# Substitutions in a minibinder against a cupredoxin domain

The starting design is a helical minibinder of 78 residues, modelled against a cupredoxin domain-containing protein from an Actinomycetes bacterium.

Target sequence: MRLLGYVACCLALGVASSACSASSGKTAGNIVAMTTARRYEPATVTIKKGGTVTFSNDSEEPHSVTAYEGRIPADTRYFSTGDFSTEEQARDNVAETLVQNGDTFEITLTKPGVYEYFCIPHESQGMKGEIVVES

Starting design: LKRENIDEYYELYKEFAEENGLKDDDGEEAKELKKKFGKKEYILYLIASAEANYKGEKKLSKKIFEKYFKKVEKYYDQ

Predicted complex (target, then binder):
Amino acid sequence: MRLLGYVACCLALGVASSACSASSGKTAGNIVAMTTARRYEPATVTIKKGGTVTFSNDSEEPHSVTAYEGRIPADTRYFSTGDFSTEEQARDNVAETLVQNGDTFEITLTKPGVYEYFCIPHESQGMKGEIVVES
Amino acid sequence: LKRENIDEYYELYKEFAEENGLKDDDGEEAKELKKKFGKKEYILYLIASAEANYKGEKKLSKKIFEKYFKKVEKYYDQ
């Protein structure tokens, strides 16, 4: 009975194929929230080569996404909100790095490795995260 | 932020930077600043403190304050 119900649900298709076609929603998992608690959620996100991470500021406070220049794979492009080319430039221009409530920042990464980043205004409070790009 | 208030804002920022820096585990210092002076003053304090901490400066630099004073206008009242 349980197996027949399970098979019938799958065969009904209208339930599983149209609504539960989770395959249509499976790519939405590369979202990182920047929160009122001054954290990235999730703090670690894993993507495939060429994947894109979307940072969304869900809080009323401004946040940044700023790479630690010495803690990303060698020979990769530095990244920051505000599109600075070095960590020093980003830290010298904090106002231009700020992502406002309801705004987003996207980054696409191709080289495998670990990309560590932080929020400039909230670094002293431990607001840090990482993106892992799979081999 | 209005020009006639720049010296008042600098003294406020200097006082906060000398006492605590931005230690905001649960946002209590941020809430106090917002109550007294408003979002722009808080953001100015936040940004200037972040740069000062990075450069190893425990005392408020008027140079850093003035650098950001002109830049925060846009971010919070729109």

All structures and binding effects here are computed, not measured.

The binder's helix 3 lays I43, L46, I47 and A50 across a largely nonpolar target surface that includes P62, V94, A95, L98, I120 and P121. From helix 4, K67 and Y68 hydrogen-bond to the target's backbone at D92. Salt bridges link binder D24 to target R38, binder K55 to target D92, and binder K71 to target E96.

Each step modifies the template, meaning the best design so far.

## Step 1: K71I

How does binding shift, if at all, with K71I?

Prediction: It shifts downward. In helix 4, K71 rests on target A95 and E96 and pairs with the latter's charge. Isoleucine cannot form that salt bridge, which may explain why the variant has no reliable placement.

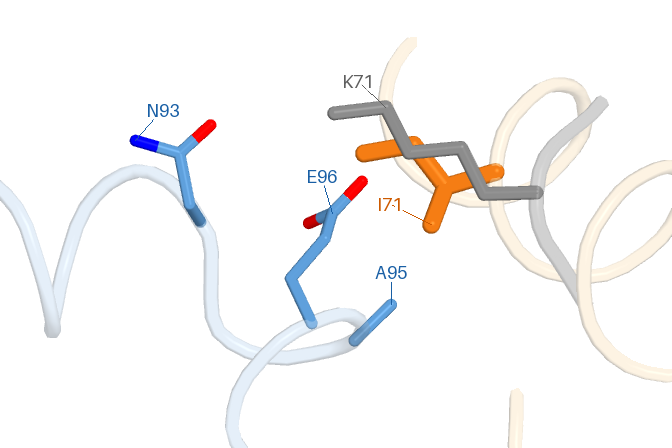
K71I near target N93, A95 and E96, with the old side chain gray, the new one orange and target residues blue, as in all close-ups. Throughout, dashed lines are the polar contacts of just the one model drawn; the discussion ignores those that don't recur across predictions.

## Step 2: I47L

Is I47L a better binder, a worse one, or equivalent?

Prediction: A worse binder. I47, in helix 3, packs against target V94, A95 and L98, whereas the leucine variant docks uncertainly. The two side chains are isomers, so shape probably matters here.

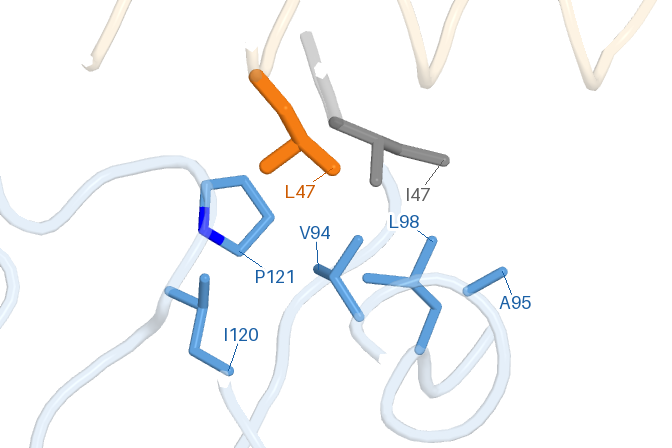
I47L near target V94, A95 and L98.

## Step 3: I47T

If I47T is introduced, does binding go down?

Prediction: No, it rises sharply. Threonine keeps contact with target V94 and A95 but gives up L98. Binder A50 now reaches target V94, while binder Y42 loses its hydrogen bond to target R38. Threonine branches at the β carbon like isoleucine but is smaller, which may let helix 3 settle better. This becomes the template.

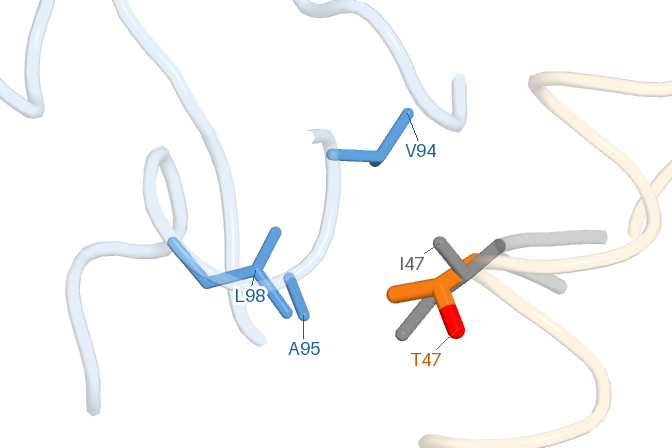
I47T beside target V94, A95 and L98.

## Step 4: G27S/T47I

Would ordering G27S/T47I give a better binder than the template?

Prediction: No, a much worse one, with no dependable pose. G27, in helix 2, has no lasting target contact. Restoring isoleucine against target V94 and A95 reverses the previous gain and is the likelier cause, though serine may contribute.

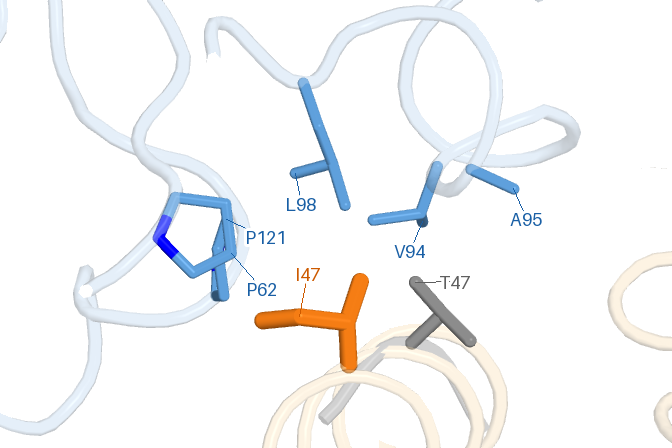
T47I overlaid on the template's pose, near target V94, A95 and L98.

## Step 5: D24N/D26E/E51L/Y54W

Does D24N/D26E/E51L/Y54W hold the target as well as the template does?

Prediction: No, far less well. The template's loop residues D24 and D26 both form salt bridges with target R38; asparagine removes one charge and glutamate extends the other. In helix 3, leucine replaces an acid near target D92, and tryptophan enlarges the ring lying on target R91. No clear pose emerges, and the effects cannot be separated.

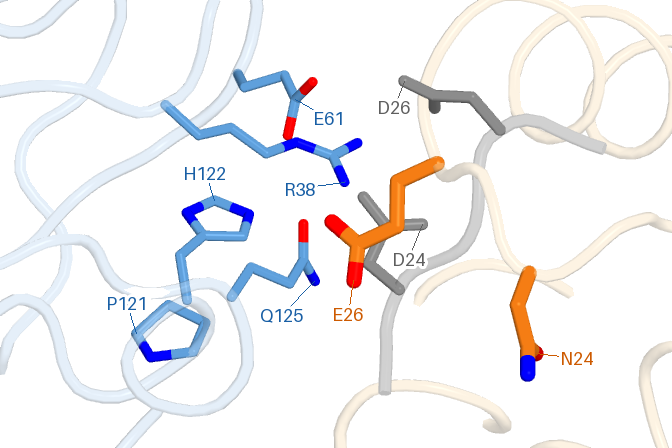
D24N and D26E overlaid on the template's pose, near target R38, E61 and Q125.

## Step 6: K67Y

In which direction does K67Y shift affinity?

Prediction: Steeply downward. K67 reaches from helix 4 to hydrogen-bond with the backbone of target D92. A rigid aromatic ring probably cannot copy that flexible reach, and the variant's position on the target becomes uncertain.

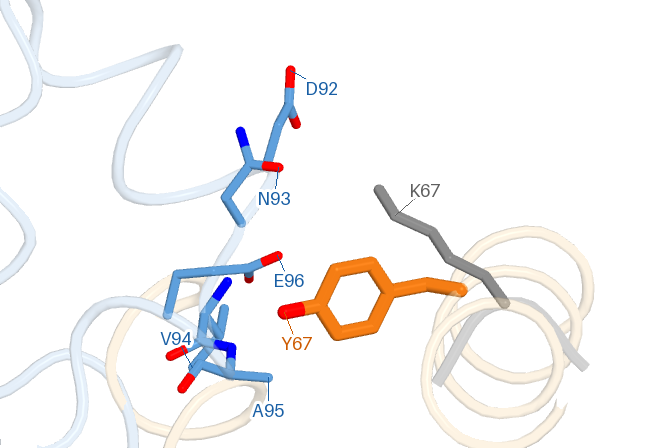
K67Y overlaid on the template's pose, near target D92 and N93.

## Step 7: D25I/G27K/K34R/Y75K

What happens to binding with D25I/G27K/K34R/Y75K?

Prediction: It shifts upward. In helix 2, K34 has no stable contact, but R34 forms salt bridges with target E60 and E61, a natural role for arginine's broad charged tip. Where D25 only grazes target R38, I25 takes over the backbone hydrogen bonds to R38 and Q125 from binder D24.

K27 and K75 add faint contacts, around target T36–R38 and at target A95 respectively. No substitution can be credited alone, and all four enter the template.

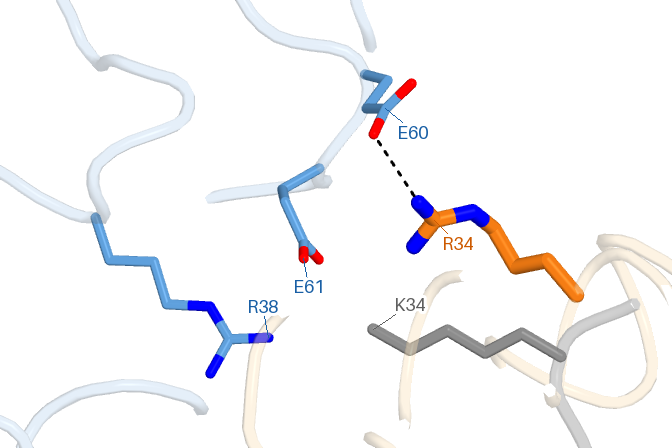
K34R with target R38, E60 and E61.

## Step 8: E51K

Is E51K better, worse, or equivalent?

Prediction: Much worse. Binder E51 lies against target D92, so reversing its charge looks attractive. Yet K51 finds no lasting partner and the pose shifts. Binder K55, K67 and Y68 all lose their bonds to D92, despite new packing by K27, A50 and K75. E51 may help position the nearby lysines, making the apparent repulsion misleading.

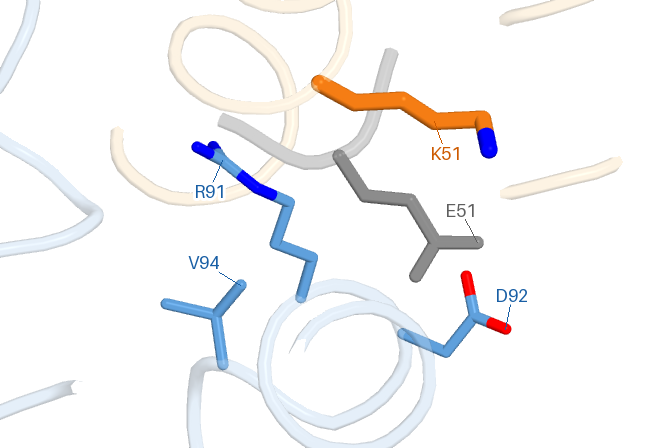
E51K near target R91, D92 and V94.

## Step 9: A48S/E51M

Does introducing A48S/E51M lower binding?

Prediction: Yes, it drops sharply, leaving no convincing pose. Both sites lie in helix 3, where A48 makes no regular target contact. Methionine removes the like charge beside target D92, and the result again suggests that E51 is useful, although serine could also weaken the helix.

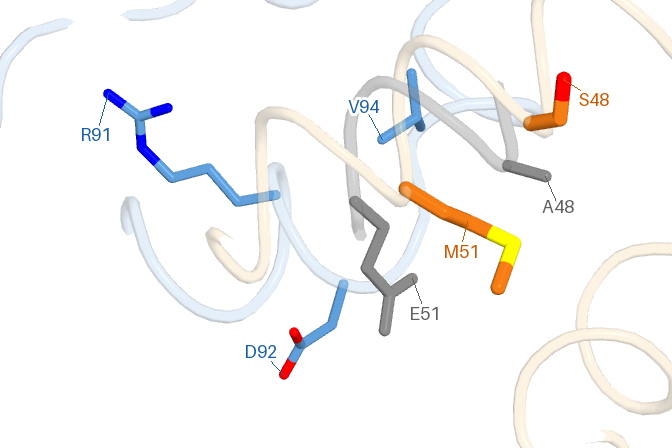
E51M and A48S overlaid on the template's pose, near target R91, D92 and V94.

## Step 10: K67R

Would K67R be a better binder to order?

Prediction: No, a worse one. Arginine preserves the charge but loses the hydrogen bond to target D92's backbone. A new bond from binder K75 to the backbone of target A95 does not compensate. Taken with K67Y, this suggests the site needs lysine's compact tip.

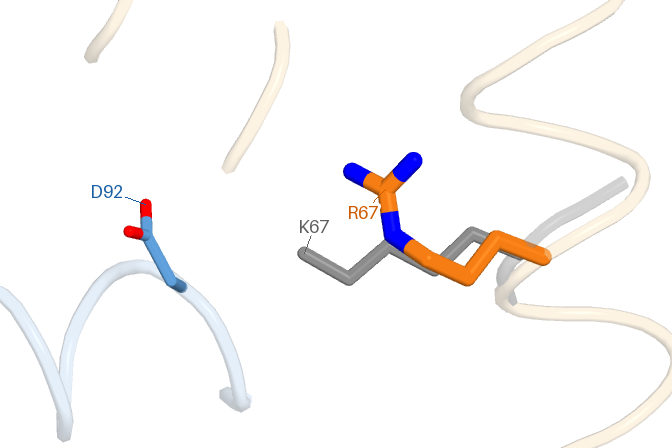
K67R near target D92.

## Step 11: I43R

Does I43R keep as good a grip on the target?

Prediction: No, a far weaker one, and its docking is unresolved. In this template, I43 of helix 3 only brushes target L98 and Q100. Such light contacts do not explain the loss; a long, charged side chain may simply fit poorly here.

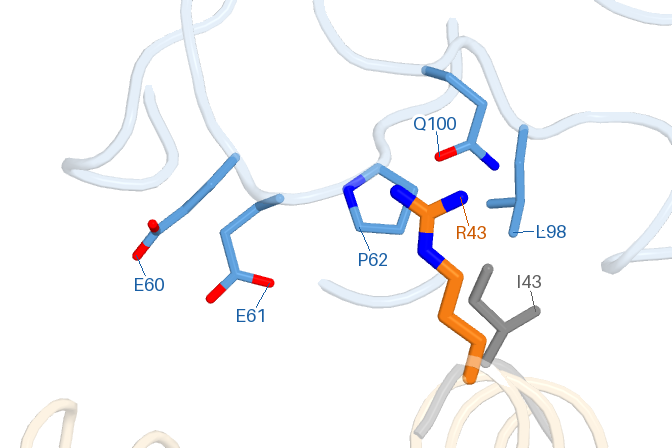
I43R overlaid on the template's pose, near target P62, L98 and Q100.

## Step 12: K27S/R34K/T47M/I64D

Which way does K27S/R34K/T47M/I64D move affinity?

Prediction: Far downward, with no trustworthy pose. Methionine adds bulk against target V94, A95 and L98, and R34K removes the arginine paired with target E60 and E61. K27S shortens a lightly touching residue, while I64D puts a charge in helix 4 at a site without target contacts. Any of these could contribute.

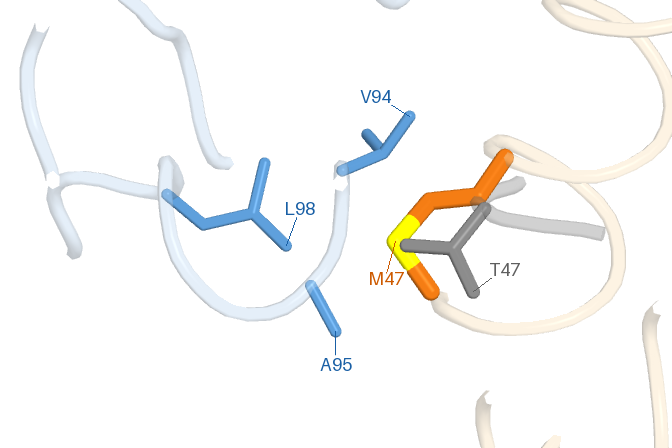
T47M beside target V94, A95 and L98.

## Step 13: K39I/Y42D/K55R/Y76D

How does binding respond to K39I/Y42D/K55R/Y76D?

Prediction: It falls steeply. The template's Y42 and Y76 hydrogen-bond to target E61 and Q100 respectively. Aspartate is much shorter, and at position 42 would face another acid. K55R alters the salt bridge to target D92, and K39I replaces a lysine that skims target Q100. With no settled pose, the cause stays open.

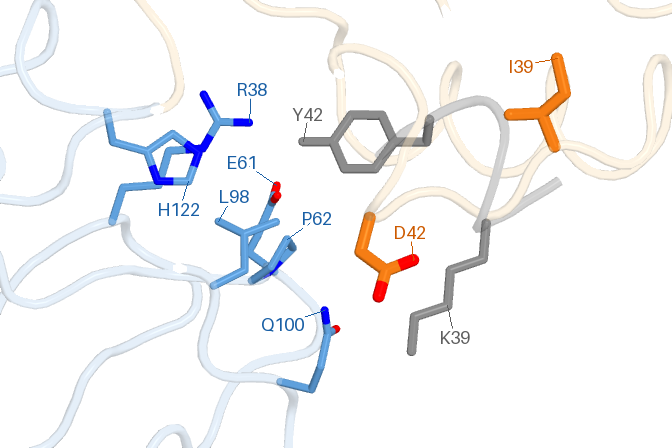
Y42D and K39I overlaid on the template's pose, near target E61, P62 and Q100.

## Step 14: T47M/Y54R/E57K/K62L

Is T47M/Y54R/E57K/K62L a better, worse or equivalent binder?

Prediction: A much worse binder, which cannot be placed reliably. Methionine again may crowd target V94 and A95, while Y54R swaps the ring on target R91 for a like charge. Binder E57 and K62 have no persistent target contacts. The first two substitutions are plausible causes, but neither is isolated.

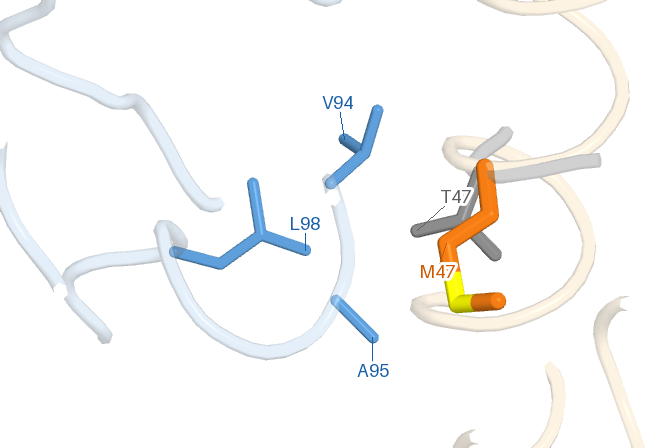
T47M near target V94, A95 and L98.

## Step 15: D24N/I25V/A50L/K71I

With D24N/I25V/A50L/K71I, does binding go down?

Prediction: Yes, greatly, and the pose is in doubt. Leucine needs more room than A50 occupies against target V94. K71I, already unfavorable alone, removes the side chain bonded to target N93 and E96. The loop substitutions alter D24, which contacts target S124 and Q125, and I25, whose backbone bonds to target R38 and Q125. Their separate effects are unknown.

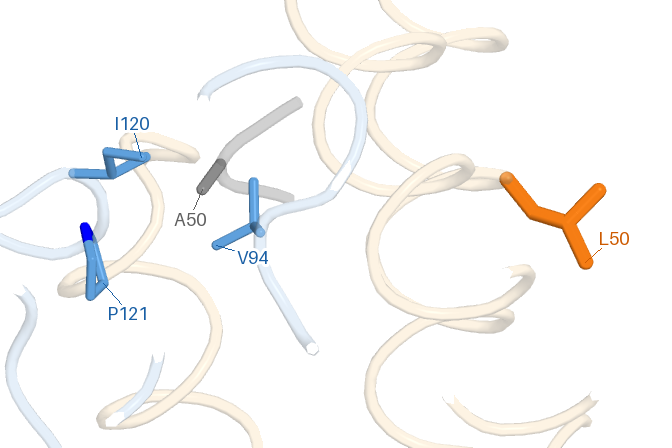
A50L overlaid on the template's pose, near target V94, I120 and P121.

## Step 16: I25V/K75N

Would ordering I25V/K75N improve on the template?

Prediction: Yes, it is a better binder. V25 keeps the backbone hydrogen bond to target R38 but not the one to Q125, and N75 gives up a faint contact with target A95. Binder K23 now packs on target S124, and binder D24 on target H122, though D24 also nears the like-charged target E61. The loop may sit better, but either substitution could be responsible. Both enter the template.

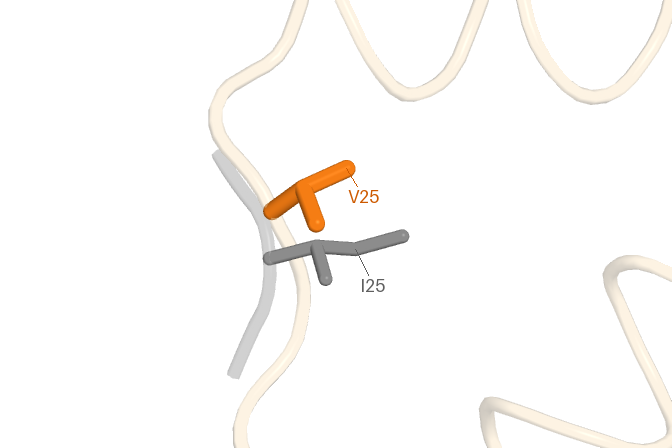
I25V, with no target residue close enough to be drawn.

## Step 17: E29Q/E51M

Does E29Q/E51M hold on as well as before?

Prediction: No, much less well, without a well-defined pose. E29, in helix 2, only grazes target L3, whereas E51 packs on target D92. Losing E51 is the likelier cause, given the other variants at that position, although two negative charges disappear together.

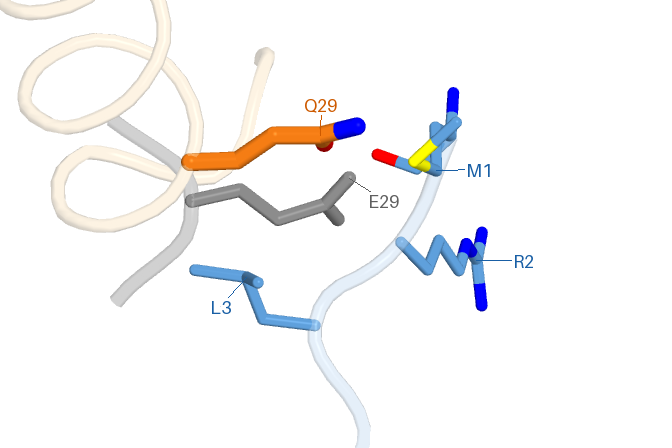
E29Q overlaid on the template's pose, near target M1, R2 and L3.

## Step 18: D26S

In which direction does D26S move affinity?

Prediction: Downward. Aspartate and serine both make only glancing contact with target R38. However, binder D24 loses its salt bridge to R38 and moves away from target E61, and binder K23 leaves target S124. D26 may therefore support the loop's shape or its attraction to R38.

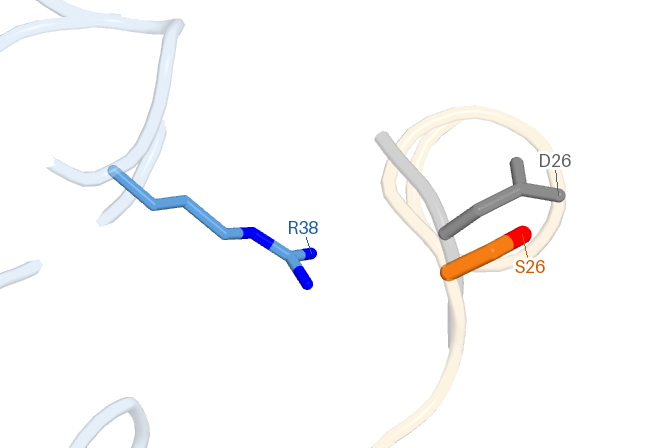
D26S near target R38.

## The final design

The best design comes from step 16 and carries D25V/G27K/K34R/I47T/Y75N relative to the start. It is predicted to bind far better than the starting design, with a confidently modelled interface.

Final design: LKRENIDEYYELYKEFAEENGLKDVDKEEAKELRKKFGKKEYILYLTASAEANYKGEKKLSKKIFEKYFKKVEKNYDQ

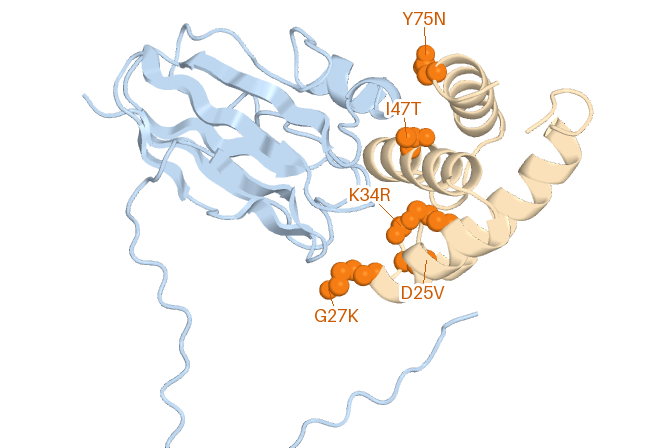
The final complex, with the target pale blue, the binder pale orange and side chains that differ from the start as orange spheres.

## What this target wants

The predictions favor small side chains against target V94 and A95. Threonine at binder position 47 is the clearest gain, ahead of isoleucine and leucine. Beside it, the final design keeps A50 on target V94 and L46 on target P62 and P121.

Around target D92 and E96, they favor lysines at binder positions 67 and 71, and glutamate at 51 despite its like charge. Binder K55 supplies a salt bridge to D92, Y68 bonds to the target's backbone, and Y54 lies on target R91.

Near target R38, the favored loop keeps D24 and D26, with a backbone hydrogen bond from position 25. Binder R34 pairs with target E61, though it arrives alongside other substitutions.

The predictions argue against extra bulk at binder position 47, arginine at 43, replacing K67 or K71, removing the charge at 26, and reversing the charge at 51 merely because it faces an acid.